Engineer: The target is a death domain-containing protein from Amphimedon queenslandica: MASFGAISILYGRTLNIGDLDEVIALLERHNYSKASYNRLGLRLKISQNTLEKIKKDYREVDPCFTECLASWLRKADGVKKPTIGTLIAALRGIGENAVADGIDRERQ

The starting binder is a nanobody: QVQLQESGGGLVQPGGSLRLSCAASGRTFSILVLGWFRQAPGKGREFVASIQWFGDSTDYTDSVKGRFTISRDNAKNTMYLQMNNLKPEDTATYYCARSYASEPVSSISQYYHWGQGTQVTVSS

In silico complex, binder last:
């Protein structure tokens, strides 16, 4: 039995800020390091200016990672359609293939 | 997930003081803003104060400015509400709540996770 009800709720739709905790949980259980949040944010179309402000305001990796994802889910910087598919593609784009594969397997 | 639990309520005379605590647990690094709301019997839940979890910004409803102070201690994963010069109209159940906003906000619709509440009664 491979039931991950929370992940199935995220697929097939545009995500919003209320999904933040479930997106964080998804990345954590697939061992995303969070230290690469800046590169992930750029691939998710968050601007470098926004990422620099996040680093200045929050300093530590965990809160910076959180605000980066929150900005993406709020559609900051003109982000159009935050989805699990977009997240998987961004993770592959920064070389986090094991994380992307793990998330992809949960979809199935 | 993040869980919130309030404590510190009680019965106090007008002019007295209480300090409420809101203990956060779970994935506390994902907290961005916490706030206090209150609900008097027969009334809606109303904003009291809010604070950035990883910053210094705060906001207060007008009726508590100068009497209430919101604060946080990240090492203890706890937010506080120091309530001084209490008045009968402060009688309510006080709730802590979490927002995904990046700045203090006062709208109830921007708060997603709620504690169970703690009763404050100011009785002459």
């Amino acid at each position: 039995m491979a039931s991950f009800g929370a992940i199935s709720i995220l697929y097939g739709r545009t995500l919003n800020i209320g999904d933040l905790d479930e997106v964080i949980a998804l990345l954590e259980r697939h061992n995303y390091s969070k230290a690469s949040y800046n590169r992930l944010g750029l691939r998710l179309k968050i601007s470098q200016n926004t990422l620099e402000k996040i680093k200045k305001d929050y300093r530590e990796v965990d809160p910076c990672f959180t605000e980066c994802l929150a900005s993406w889910l709020r559609k900051a910087d003109g982000v159009k359609k935050p989805t699990i598919g977009t997240l998987i593609a961004a993770l592959r784009g920064i070389g986090e293939n094991a994380v992307a594969d793990g998330i992809d397997r949960e979809r199935q | 997930q993040v869980q919130l639990q309030e404590s510190g309520g009680g019965l106090v005379q007008p002019g007295g003081s209480l300090r409420l605590s809101c203990a956060a647990s779970g994935r506390t690094f994902s907290i961005l803003v916490l706030g206090w709301f209150r609900q008097a019997p027969g009334k809606g839940r109303e904003f009291v104060a809010s604070i950035q979890w990883f910053g210094d910004s705060t906001d207060y409803t007008d009726s508590v400015k100068g009497r209430f102070t919101i604060s946080r201690d990240n090492a203890k994963n706890t937010m506080y509400l120091q309530m001084n010069n209490l008045k009968p109209e402060d009688t309510a159940t006080y709730y802590c709540a979490r927002s995904y906003a990046s700045e203090p906000v006062s709208s109830i619709s921007q708060y997603y996770h709620w504690g169970q509440g703690t009763q404050v009664t100011v009785s002459s």

How does it sit?

Analyst: Every structure and outcome here comes from a structure prediction model, with no experimental check. Numbering is sequential along each chain, not by an antibody scheme.

The nanobody covers a mostly helical patch. In CDR1, R27 pairs with target E28, while F29 and L32 rest on the surface nearby. F54 in CDR2 meets target Y58 and P63. In CDR3, R98, Y100 and Y112 gather around target I17 to D21, and framework Q1 also touches that aspartate. This design is our first reference.

Engineer: What does S102T do in CDR3? The serine only grazes target Y58, E67 and R74.

Analyst: Predicted binding is much weaker. The threonine gains a hydrogen bond to target R74, so the contacts don't explain the loss. Its branched side chain may suit the loop poorly.

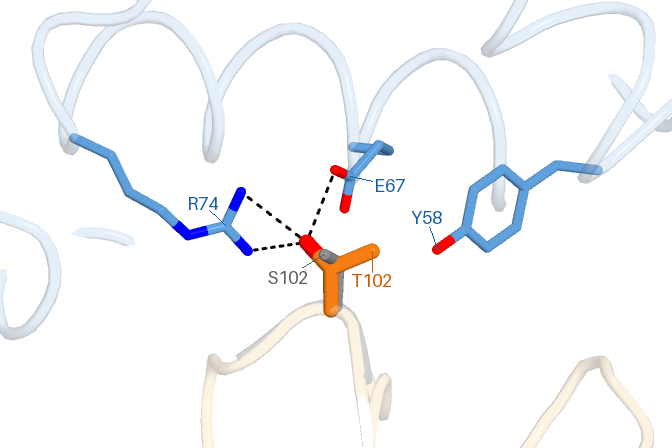
S102T near target Y58, E67 and R74, with the old side chain gray, the new one orange and target residues blue. In every panel, a dashed line is a polar contact in that particular model; the description keeps to bonds found in a majority of the models.

Engineer: Binder R27 lies across target I24, A25 and E28, forming a salt bridge with the glutamate. What about R27N?

Analyst: It is predicted to be very harmful. Asparagine merely brushes that helix. Binder S30 gains a hydrogen bond to target D21, but binder Y100 loses D21 and binder F29 loses target F65. Arginine's reach and charge probably both matter.

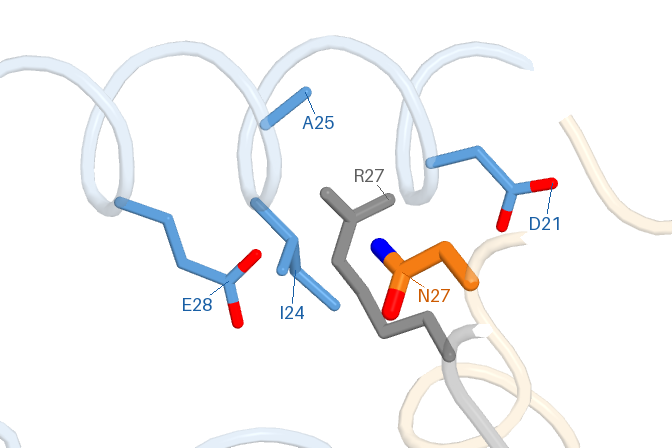
R27N beside target D21, I24, A25 and E28.

Engineer: And F29Y? The phenylalanine sits against target I24, E28, K34, D62 and F65.

Analyst: Predicted affinity increases, and this mutant becomes the reference. Tyrosine keeps those contacts and adds a hydrogen bond to target E28. A hydroxyl seems to suit a ring site bordered by charged residues.

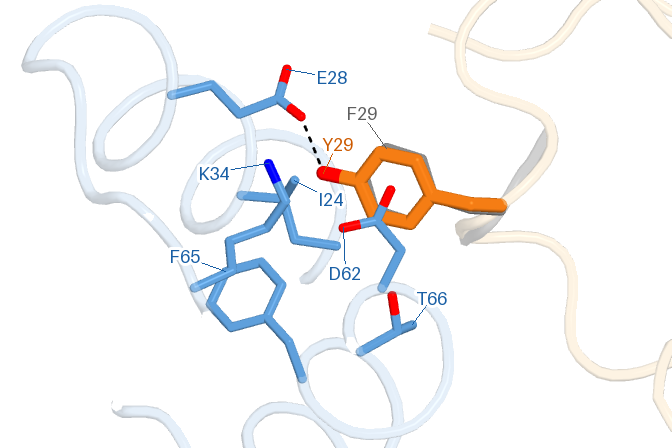
F29Y among target I24, E28, K34, D62, F65 and T66.

Engineer: A101 in CDR3 has only a glancing contact with target R74. How does A101D fare?

Analyst: It is predicted to be harmless but no improvement, so the reference stands. Despite its opposite charge, aspartate still only skims R74, which may be why nothing is gained. Elsewhere, binder L32 picks up target Y58.

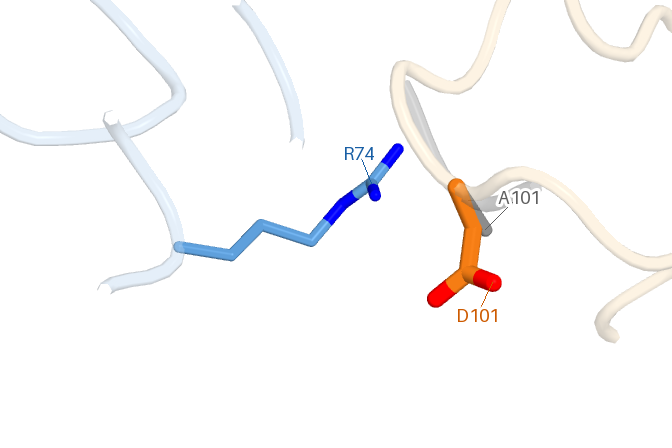
A101D next to target R74.

Engineer: What of F54Y, where the CDR2 ring leans on target Y58 and P63?

Analyst: This mutant is superior by the score, and the reference now carries F29Y and F54Y. Tyrosine meets the same two residues without a new hydrogen bond, so the contacts leave the gain unexplained.

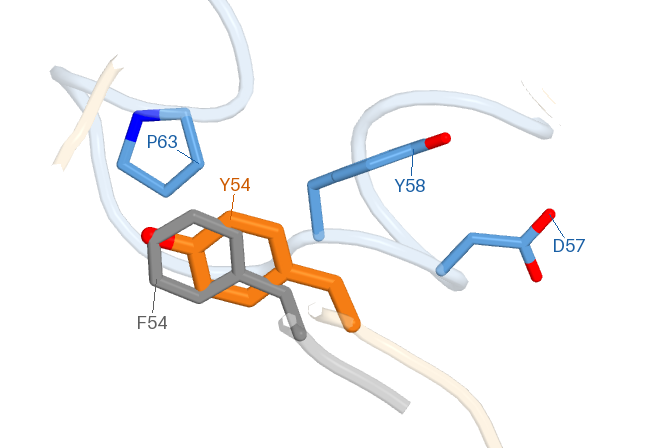
F54Y with target D57, Y58 and P63.

Engineer: Suppose that tyrosine, resting on target Y58 and P63, becomes leucine: Y54L.

Analyst: Predicted affinity decreases sharply. Leucine still reaches both, though binder Y29 no longer presses against target E28. A flat ring probably fits the target's tyrosine and proline better than a branched aliphatic group does.

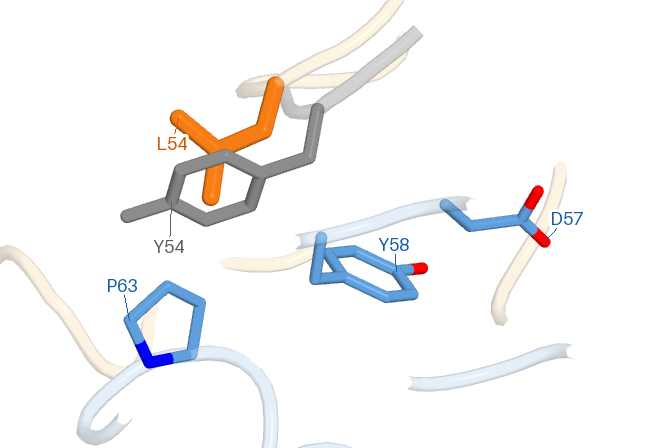
Y54L facing target D57, Y58 and P63.

Engineer: And Y54R, replacing the same ring against target Y58 and P63?

Analyst: That is predicted to be severely damaging. Arginine keeps both contacts but forms no salt bridge with nearby target D57. Simply covering these residues appears insufficient without an aromatic ring.

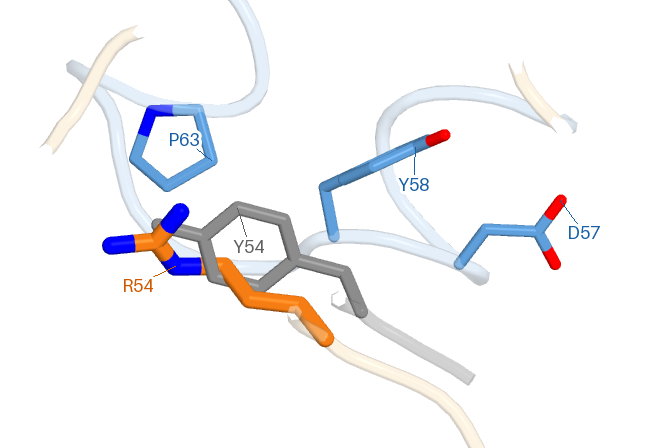
Y54R alongside target D57, Y58 and P63.

Engineer: Y100 in CDR3 nestles against target I17, G18, L20 and D21, hydrogen bonds to D21, and has a backbone hydrogen bond with target R74. What happens with Y100R?

Analyst: The mutant is far inferior by the score. Arginine retains only I17 and the backbone bond. Binder Y112 loses target G18, while binder Y29 gains contact with target I24 and a backbone bond with target T66. The broad ring likely fills this site in a way a flexible, charged chain cannot.

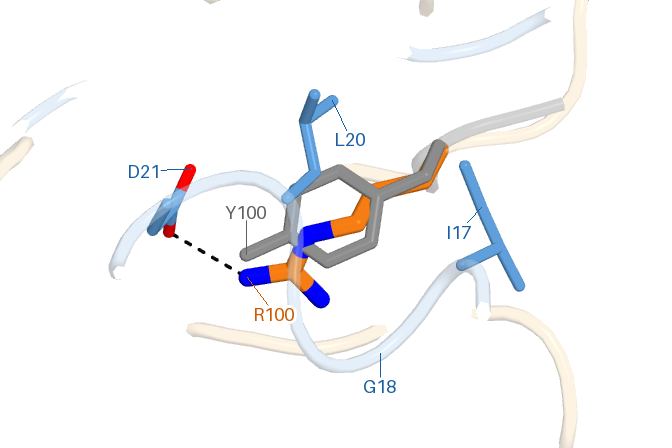
Y100R near target I17, G18, L20 and D21.

Engineer: Back in CDR1, what about R27S? The arginine covers target I24 and A25 and pairs with E28.

Analyst: Predicted binding is far weaker. Serine makes no lasting contact. As with asparagine, binder S30 bonds to target D21 while binder Y100 lets go of it, and here binder Y29 trades target K34 for a backbone bond with T66. Both short, neutral replacements point to a need for a long, positive side chain.

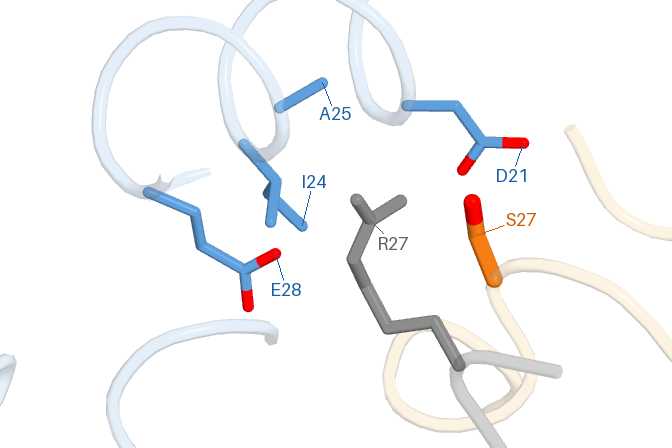
R27S with target D21, I24, A25 and E28.

Engineer: Y54G removes the side chain lying on target Y58 and P63. What follows?

Analyst: A large decrease in predicted affinity. Glycine hardly reaches target D57, Y58 or P63. Binder Q52 bonds to target Y58 and binder Y29 gains target I24 and T66, but CDR3 loses packing on target G18 and D21. The ring may help seat the whole nanobody.

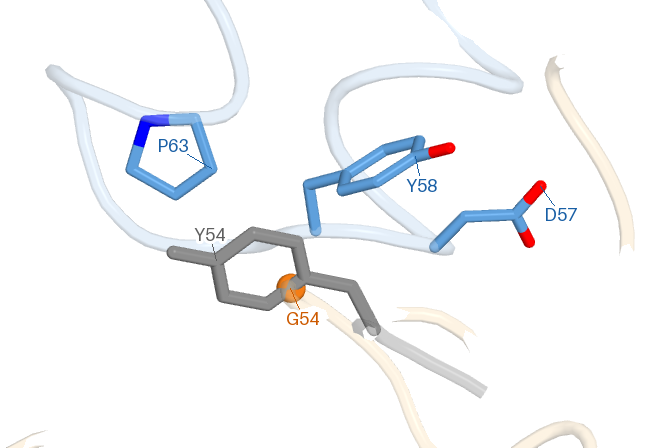
Y54G beside target D57, Y58 and P63.

Engineer: How about Y100I? That tyrosine spans target I17, G18, L20 and D21, with hydrogen bonds to D21 and, through backbone, R74.

Analyst: It is predicted to be highly damaging. Like arginine, isoleucine holds just I17 and the backbone bond, and binder Y112 comes off target G18. Hydrophobicity alone apparently cannot replace tyrosine's shape.

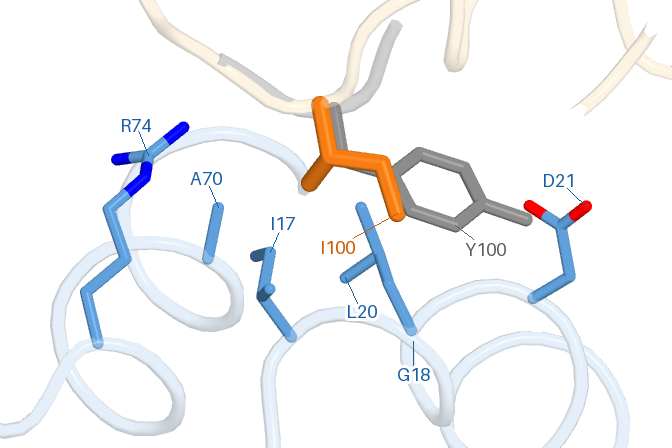
Y100I among target I17, G18, L20, D21, A70 and R74.

Engineer: L32 in CDR1 rests on target T66. What does L32N give?

Analyst: Much weaker predicted binding. Asparagine swaps that contact for a hydrogen bond to target E67, and binder Y29 loses its packing against target E28. The new bond probably fails to repay the loss of nonpolar contact.

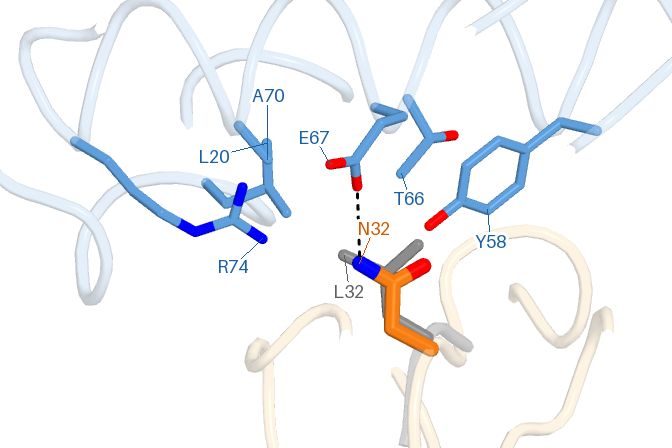
L32N amid target L20, Y58, T66, E67, A70 and R74.

Engineer: And S30T in the same loop? The serine lightly touches target D21, I24 and T66.

Analyst: Predicted affinity is essentially unchanged, and the reference keeps serine. Threonine settles against target I24, but that added contact seems too small to matter.

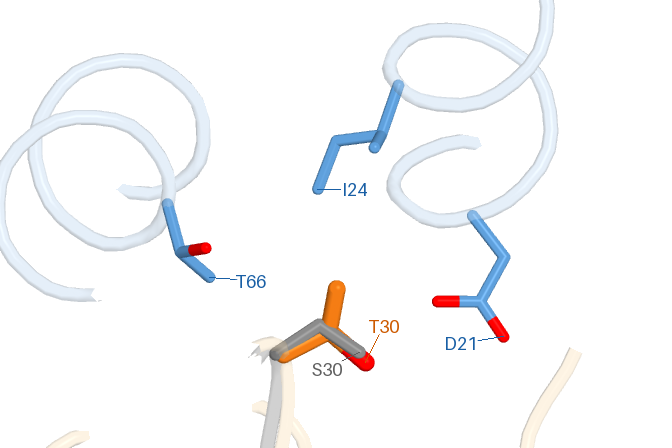
S30T next to target D21, I24 and T66.

Engineer: What about A101S, where the alanine just brushes target R74?

Analyst: It is predicted to be tolerated, without benefit, and is not carried forward. Serine's contact with R74 is just as faint. Together with A101D, this suggests the side chain contributes little to the interface.

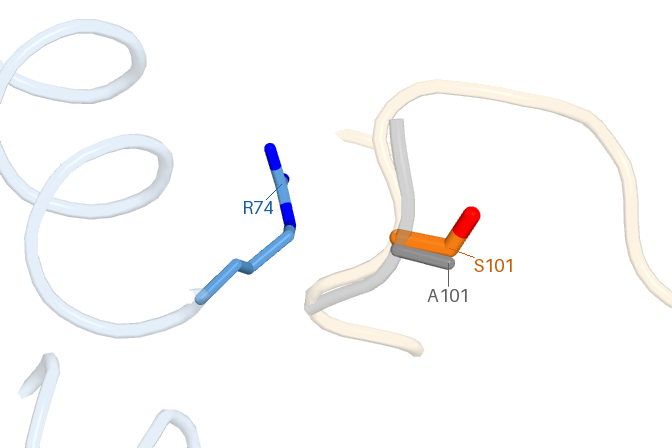
A101S near target R74.

Engineer: R98 in CDR3 forms a salt bridge with target D21. How does R98N compare?

Analyst: It is about level by the score, so arginine stays. Asparagine has no stable contact, and binder Y100 loses target G18 and D21. However, binder R27 now bridges to D21, and binder Y29 gains target I24 and a backbone bond with T66, which may compensate.

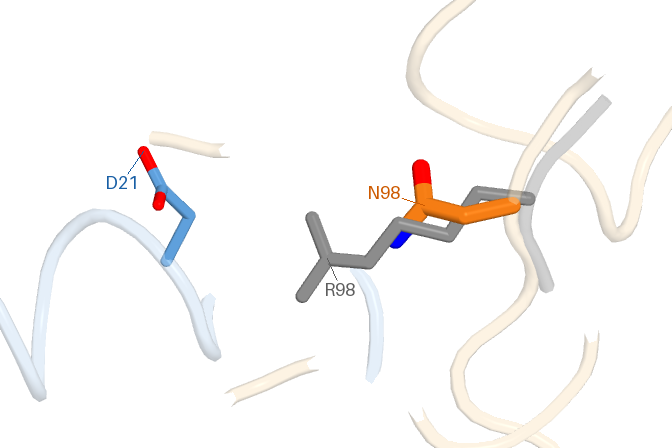
R98N with target D21.

Engineer: And R98H, in place of that same partner for target D21?

Analyst: That mutation is predicted to be harmful. Histidine does not engage the target either, and again binder R27 takes up D21 as binder Y100 releases it. The extra contacts of binder Y29 are absent this time, which might account for the difference from asparagine.

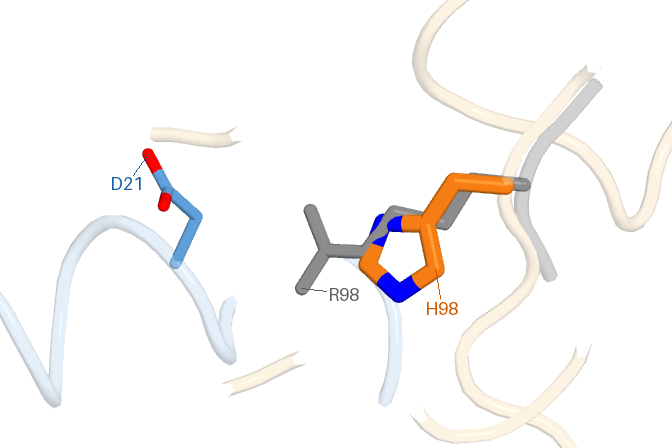
R98H beside target D21.

Engineer: Which design comes out best overall?

Analyst: The one carrying F29Y and F54Y. Its predicted binding is stronger than the starting design's, and its interface is modelled with confidence: QVQLQESGGGLVQPGGSLRLSCAASGRTYSILVLGWFRQAPGKGREFVASIQWYGDSTDYTDSVKGRFTISRDNAKNTMYLQMNNLKPEDTATYYCARSYASEPVSSISQYYHWGQGTQVTVSS

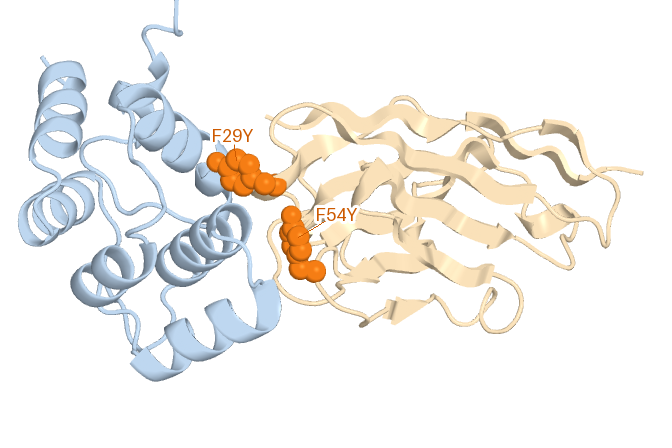
The final complex, with the target pale blue, the binder pale orange and the side chains of F29Y and F54Y as orange spheres.

Engineer: So what does this target want from a binder?

Analyst: The predictions favor tyrosine at three binder positions: 29, bonding to target E28 and lying against K34, D62 and F65; 54, on target Y58 and P63; and 100, across target I17, G18, L20 and D21. They also favor a long, positive side chain at binder 27 to pair with target E28, and nonpolar leucine at binder 32 on target T66.

They argue against nonaromatic residues at binder 54 or 100, short neutral ones at 27, asparagine at 32 and threonine at 102. Those last two show that a new hydrogen bond does not guarantee a gain. Binder positions 30 and 101 accept the small substitutions tried, while 98 can give up its salt bridge when it becomes asparagine, but histidine there is disfavored.